# Editing a minibinder against restriction endonuclease subunit S

The target was restriction endonuclease subunit S from Bacteroidota.

Target sequence: MNTIRYQLYEQILNQENEFVQVKDTLNYEQPTKYLITNTDYSSDISLIPVLTANKAFILGYTNEEFGIYDKGQCIIFDDFTMDTKFVDFPFKVKSSAIKILTAKPNVNLKFIFEYLLFLNLSSNEHKRHYISEIEPMEIQLPNYIQQKHVADFLSSIDDKVKTEFEIHMLLIKQKQYLLANLFI

Starting binder sequence: GREERKRELRAEMDFLAEHMIEPTRMLQEAARSGSGMSPEERRALILFLGILSGLYAIFARELAAL

Structure prediction before any mutation:
Amino acid sequence: MNTIRYQLYEQILNQENEFVQVKDTLNYEQPTKYLITNTDYSSDISLIPVLTANKAFILGYTNEEFGIYDKGQCIIFDDFTMDTKFVDFPFKVKSSAIKILTAKPNVNLKFIFEYLLFLNLSSNEHKRHYISEIEPMEIQLPNYIQQKHVADFLSSIDDKVKTEFEIHMLLIKQKQYLLANLFI
Amino acid sequence: GREERKRELRAEMDFLAEHMIEPTRMLQEAARSGSGMSPEERRALILFLGILSGLYAIFARELAAL
């Protein structure tokens, strides 16, 4: 499925689209209102997740009922690690180093998020600093309807990959169970 | 290996083909009715279908070369 993602944006670049800067597609919000105050996190997944932008992504869950980001889809970007995540659920954040990015009018957030990932994969040399290197970059932006078709297709890939991973994990558990019972 | 790559290509081509069904149906319906789809929507759908069919052809050529 990674080949489809890469080739998809290569095909978009072969179309005639308007050029815009990345900074003109996104709004920035500081995370201050959403910072966690009690770091004694719960393991109860029904509570509000506390995010970081690193590999862990979710540090734990909080019963805090105030300062929850619940404004829909966003990108979280860590200015220190340059890690980027797409988020579509309510959350609080651990660190003031996180930037919260949302789409401007006529921009599909999932489309831009995947485009940024594509740009990093194309460079293949190092992670880029968002403000100094990525914001001023020119990208090709199709109309919103095309962005939406592309984003919905990419979300279908995400769903397929998640389903295949879950099936794979179940088969591993089944294999382990069968092997454990064959030696008795 | 080569056989694993063939299976991957076939699976990706099947996925692409599956997602071309609805865009094709929508374009056919718009052509029959003469209405119900804006020029902007039609152009976006044609371009999107062009992307998926282009990827399918790329993968088909790779599969044929294996």

All structures and binding effects described here were predicted by computation, and none was measured in an experiment.

## 1. L55S

All told, the L55S candidate was predicted to bind more weakly than the starting design, which remained the reference. L55, on the binder's second helix, had rested against target Q7, L8 and Q11. The serine variant could not be placed reliably, but so small and polar a side chain probably left that surface poorly covered.

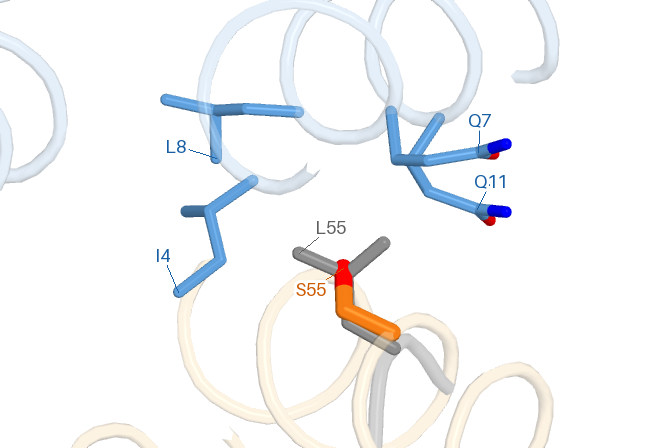
L55S laid onto the reference pose near target I4, Q7, L8 and Q11, with the old side chain gray, the new one orange and target residues blue. Each close-up shows one of several predicted models, with close polar atoms joined by dashes; the description keeps to bonds found in a majority of the models.

## 2. H19Q

Versus the reference, H19Q bound worse in the prediction and was dropped. H19, on the binder's first helix, had lain against target F153 and S156. No dependable pose emerged with glutamine, whose flexible amide may be a poorer partner than a flat ring for the target's phenylalanine.

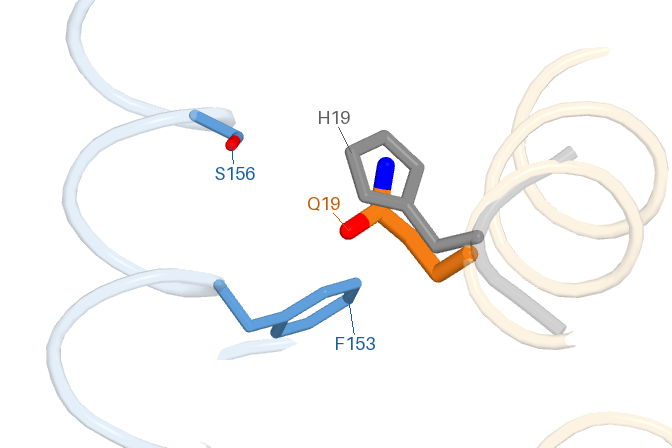
H19Q overlaid on the reference pose, beside target F153 and S156.

## 3. E12V

With E12V, the modelled binder appeared to hold the target about as tightly as before, and the glutamate stayed. From the first helix, binder E12 had hydrogen-bonded to the backbone of target M1 and packed against target I4. Valine gave up the bond and only grazed I4, which suggested that these contacts brought little net benefit.

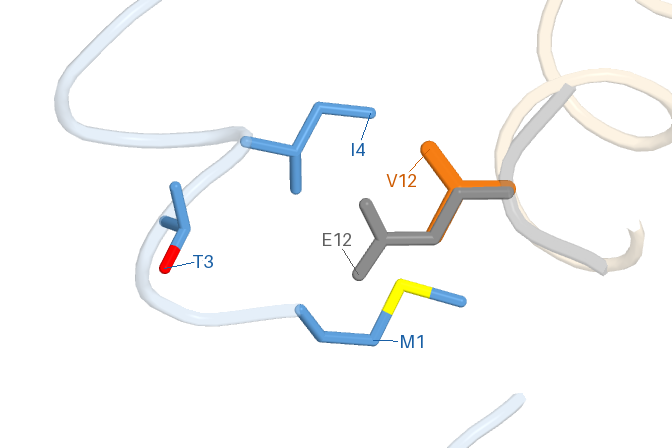
E12V shown with target M1, T3 and I4.

## 4. L55V

Here the edit was L55V. Predicted binding was greatly enhanced, and this candidate became the reference. Valine kept leucine's contacts with target Q7 and Q11, though not with L8. Elsewhere, binder I51 gained packing against target I12 and Q15, binder R5 formed a hydrogen bond to the backbone of target N2, and binder E41 lost touch with target I145. A shorter side chain that was still hydrophobic, unlike serine, may have let the helix settle more closely against the target.

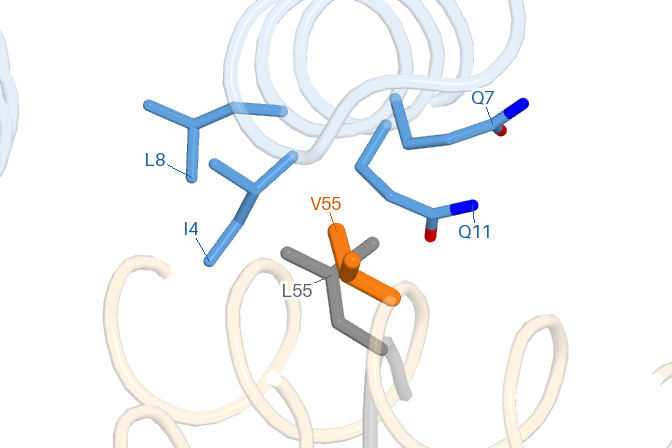
L55V among target I4, Q7, L8 and Q11.

## 5. I51A

The binder with I51A was expected to bind far less avidly than the reference, so this candidate was set aside. One helical turn from V55, binder I51 had reached target L8, Q11, I12 and Q15. The alanine variant gave no trustworthy complex, so lost packing in this background was only a tentative explanation.

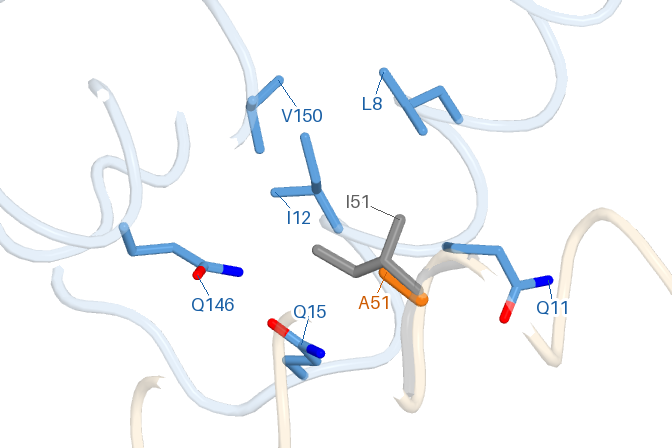
I51A superimposed on the reference pose, with target L8, Q11, I12, Q15, Q146 and V150.

## 6. E62H

Overall, the E62H variant was computed to bind much more weakly and was not kept. E62, near the end of the binder's second helix, had hydrogen-bonded to target N2. Histidine lacks the negative charge and presents its bonding atoms on a rigid ring, so it may have failed to replace that interaction, although its placement was too uncertain to tell.

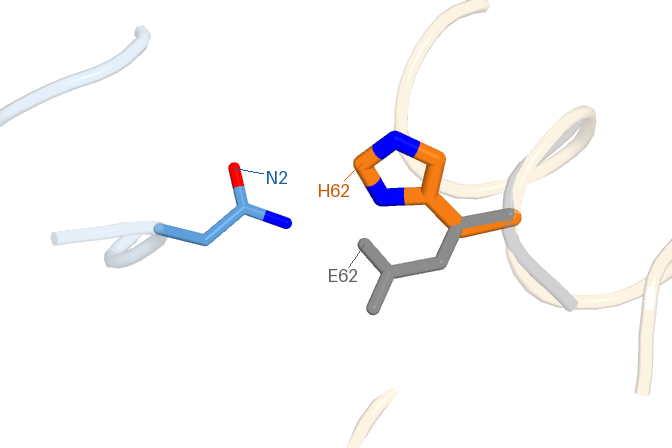
E62H laid onto the reference pose next to target N2.

## 7. I58Q

Against the reference, I58Q was predicted to bind better, and it was carried forward with L55V. On the second helix, binder I58 had packed against target Q7, whereas glutamine only brushed it. The hydrogen bond from binder R5 to the backbone of target N2 also disappeared. These contacts did not explain the gain, though a polar residue may simply have suited the edge of the interface.

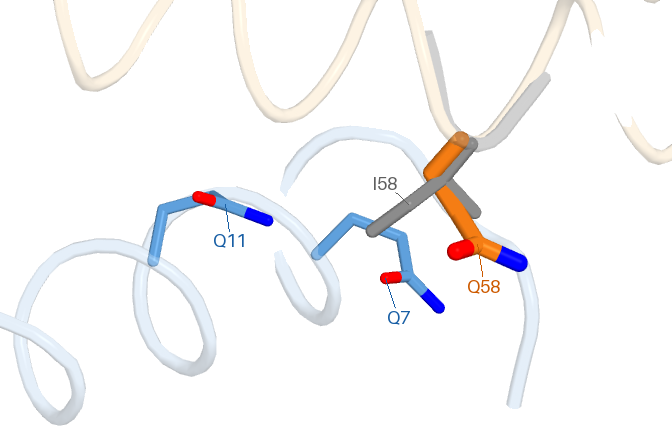
I58Q alongside target Q7 and Q11.

## 8. F48S

With F48S, the binder appeared in the calculation to bind far less tightly, and F48 was retained. This ring on the binder's second helix had sat against target H149, V150 and F153, a largely nonpolar patch on a helix. Serine yielded no convincing pose, presumably because it could supply almost none of that hydrophobic surface.

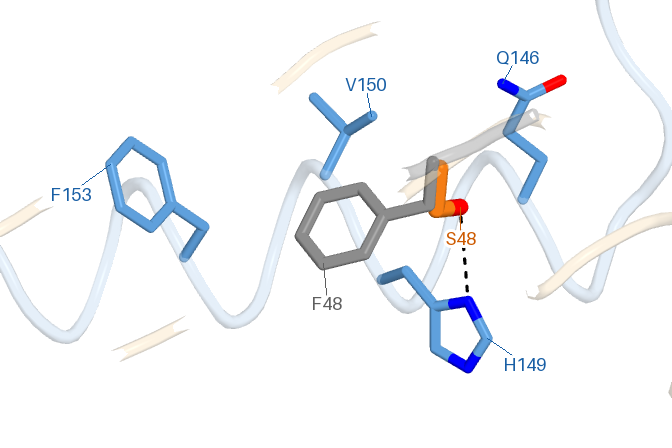
F48S with target Q146, H149, V150 and F153.

## 9. A44T

This candidate carried A44T. Computed binding was essentially unaffected, and the reference kept its alanine. Binder A44, a turn before F48, had packed against target I145 and Q146. Threonine preserved both contacts and added a hydrogen bond to target N143. There seemed to be room for it, but the new bond may only have repaid the cost of stripping water from its two partners.

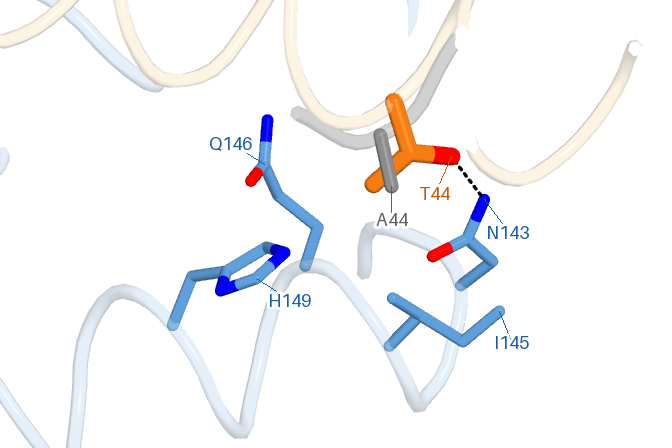
A44T near target N143, I145, Q146 and H149.

## 10. R5P

The binder carrying R5P was predicted to bind much less avidly than the reference, and the edit was discarded. Binder R5 by then made only a glancing contact with target N2, so there was little direct interaction to lose. The variant could not be positioned with confidence. Because proline lacks a backbone NH, a disturbed first helix was the likelier cause.

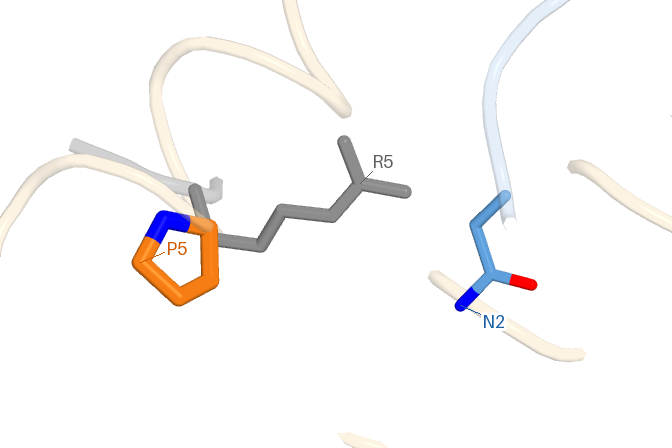
R5P overlaid on the reference pose by target N2.

## 11. V55L

Taken as a whole, the V55L variant bound far more weakly in the model, so valine stayed. Both side chains contacted target Q7, L8 and Q11 in this background. With leucine, binder E41 regained target I145 and binder Q58 hydrogen-bonded to target Q7, while binder I51 lost target I12. The contacts alone hardly accounted for so large a drop, but valine had now been preferred both with and without I58Q, consistent with leucine being too long for a close fit.

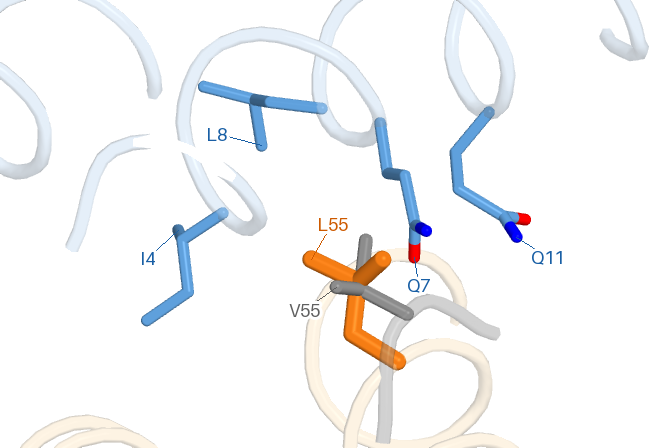
V55L among target I4, Q7, L8 and Q11.

## 12. F59H

Compared with the reference, F59H was predicted to bind far worse and was left behind. Binder F59, a turn beyond V55, had packed against target I4 and Q7. Histidine gave no reliable arrangement of the complex. Its smaller, more polar ring was probably a poor match for the target's isoleucine.

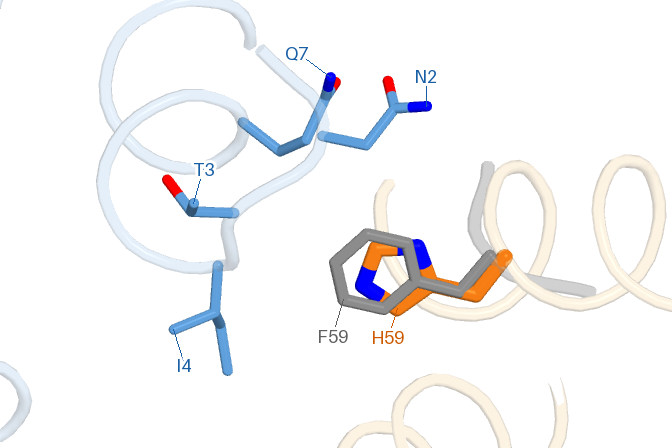
F59H superimposed on the reference pose, with target N2, T3, I4 and Q7.

## 13. I51A

With I51A, now made alongside both L55V and I58Q, the modelled binder appeared to bind more tightly, and it became the reference. Alanine only skimmed target L8, Q11, I12 and Q15, where isoleucine had packed. Binder E41 recovered its contact with target I145, and binder V55 lost target Q11.

The same edit had fared far worse in candidate 5, whose sequence differed only in having isoleucine at binder position 58. The two positions may jointly influence how the helix sits, but the contacts did not explain the reversal, and variability in the predictions could also have contributed.

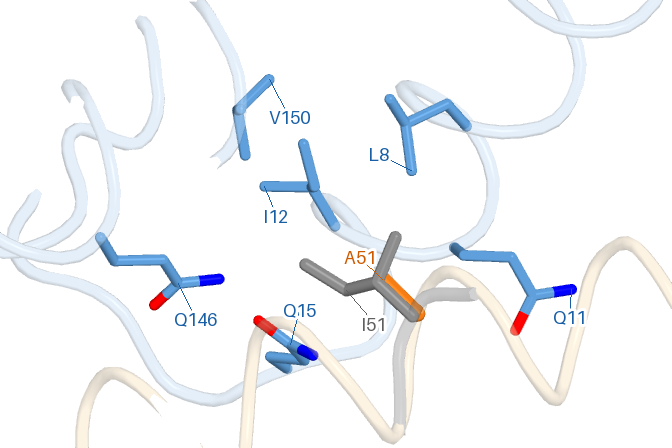
I51A facing target L8, Q11, I12, Q15, Q146 and V150.

## 14. F59Y

Here F59Y was examined. Predicted binding was sharply diminished, and phenylalanine was kept. Binder F59 had contacted target T3, I4 and Q7. Tyrosine lost T3, kept the other two and hydrogen-bonded to the backbone of I4, while binder Q58 gained a hydrogen bond to target Q11. Accommodating the hydroxyl may have cost more in desolvation and ring placement than these bonds returned.

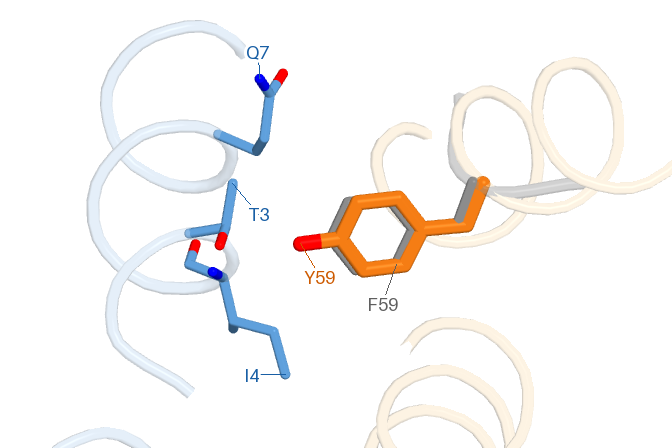
F59Y beside target T3, I4 and Q7.

## 15. F59K

The binder with F59K was expected to bind far less avidly than the reference, which stayed unchanged. Lysine replaced the ring against target T3, I4 and Q7 with a flexible, charged chain, and no credible pose resulted. Together with histidine and tyrosine, it pointed to a preference for a wholly nonpolar side chain here.

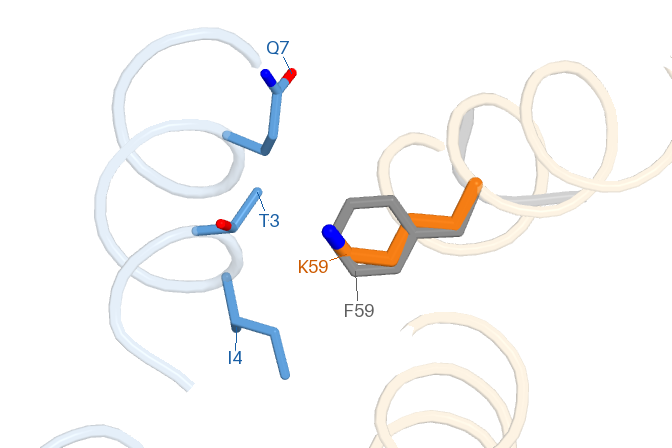
F59K laid onto the reference pose near target T3, I4 and Q7.

## 16. V55Y

All told, the V55Y variant was predicted to bind much more weakly and was not adopted. Binder V55 had been tucked against target Q7 and L8, and the tyrosine variant found no well-defined placement. If leucine was already too long for this site, a much larger ring would plausibly have held the helices apart.

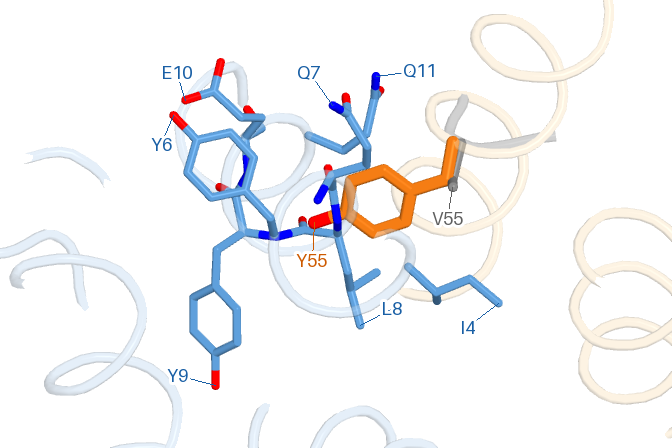
V55Y overlaid on the reference pose, with target I4, Y6, Q7, L8, Y9, E10 and Q11.

## 17. F48L

Versus the reference, F48L bound far worse in the calculation, so the ring stayed. Where binder F48 had spanned target H149, V150 and F153, leucine reached only H149. Binder E41 also lost target I145, and binder A44 lost target Q146. Read alongside the serine result, this suggested that hydrophobicity alone was insufficient and that the patch needed the breadth of an aromatic ring.

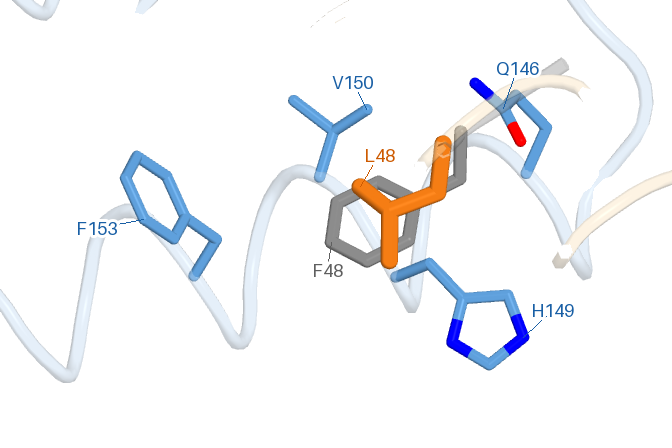
F48L against target Q146, H149, V150 and F153.

## 18. E12I

With E12I, the binder was predicted to hold the target less tightly, and glutamate was retained. Isoleucine still packed against target I4 but could not hydrogen-bond to the backbone of target M1, and binder L16 lost its own contact with I4. Valine had given up the same bond at no clear cost, albeit in an earlier background, so the larger isoleucine may instead have interfered with packing around L16.

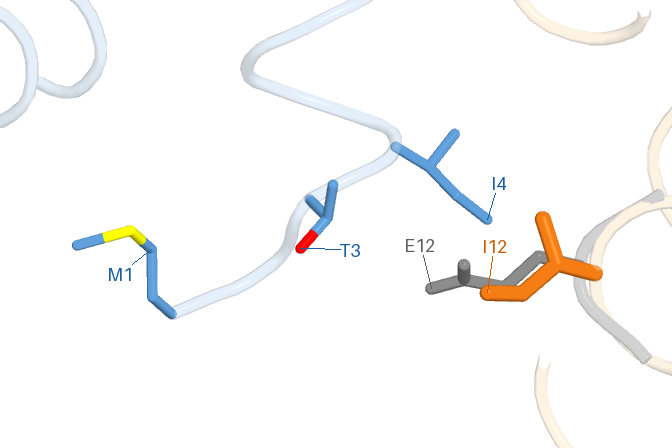
E12I shown with target M1, T3 and I4.

## The final design and what the target favors

The best design was candidate 13, carrying I51A, L55V and I58Q. It was predicted to bind far better than the start, and its interface was modelled with confidence.

Final binder sequence: GREERKRELRAEMDFLAEHMIEPTRMLQEAARSGSGMSPEERRALILFLGALSGVYAQFARELAAL

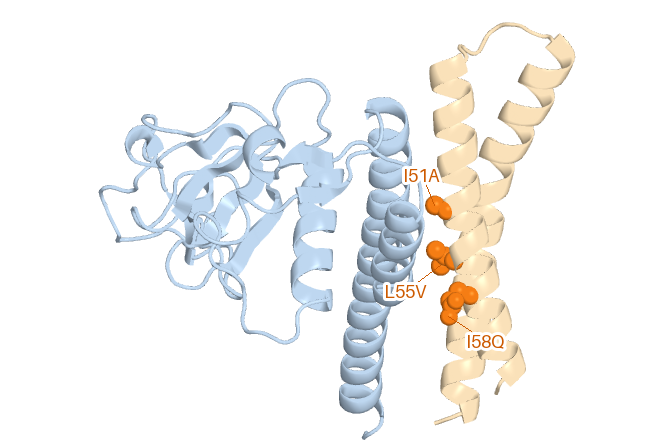
The whole final complex, with the target pale blue, the binder pale orange and the side chains that differ from the start as orange spheres.

In this model the binder covered two stretches of the target. Along the target's C-terminal helix, binder F15, L16, H19, F48 and L52 gathered around target F153, while binder E40, E41 and A44 met target I145. Along the N-terminal stretch, binder E12, L16 and F59 met target I4, binder V55 met target Q7 and L8, and binder L47 met target Q15. Several of these, including the broadly contacting F15, were never edited, so their importance rested on the structure alone.

The predictions favored a binder with phenylalanine at 48 to span its patch, a compact hydrophobic valine at 55, a nonpolar phenylalanine at 59, histidine over glutamine at 19 and glutamate over histidine at 62. They preferred glutamine to isoleucine at 58, and alanine at 51 only with that glutamine present. Position 44 tolerated threonine, and position 12 tolerated valine, though isoleucine did worse. They disfavored proline at 5, serine or anything as large as leucine at 55, smaller side chains at 48 and polar groups at 59. Added hydrogen bonds did not by themselves improve predicted binding, which seemed to depend more on nonpolar side chains of suitable size and shape.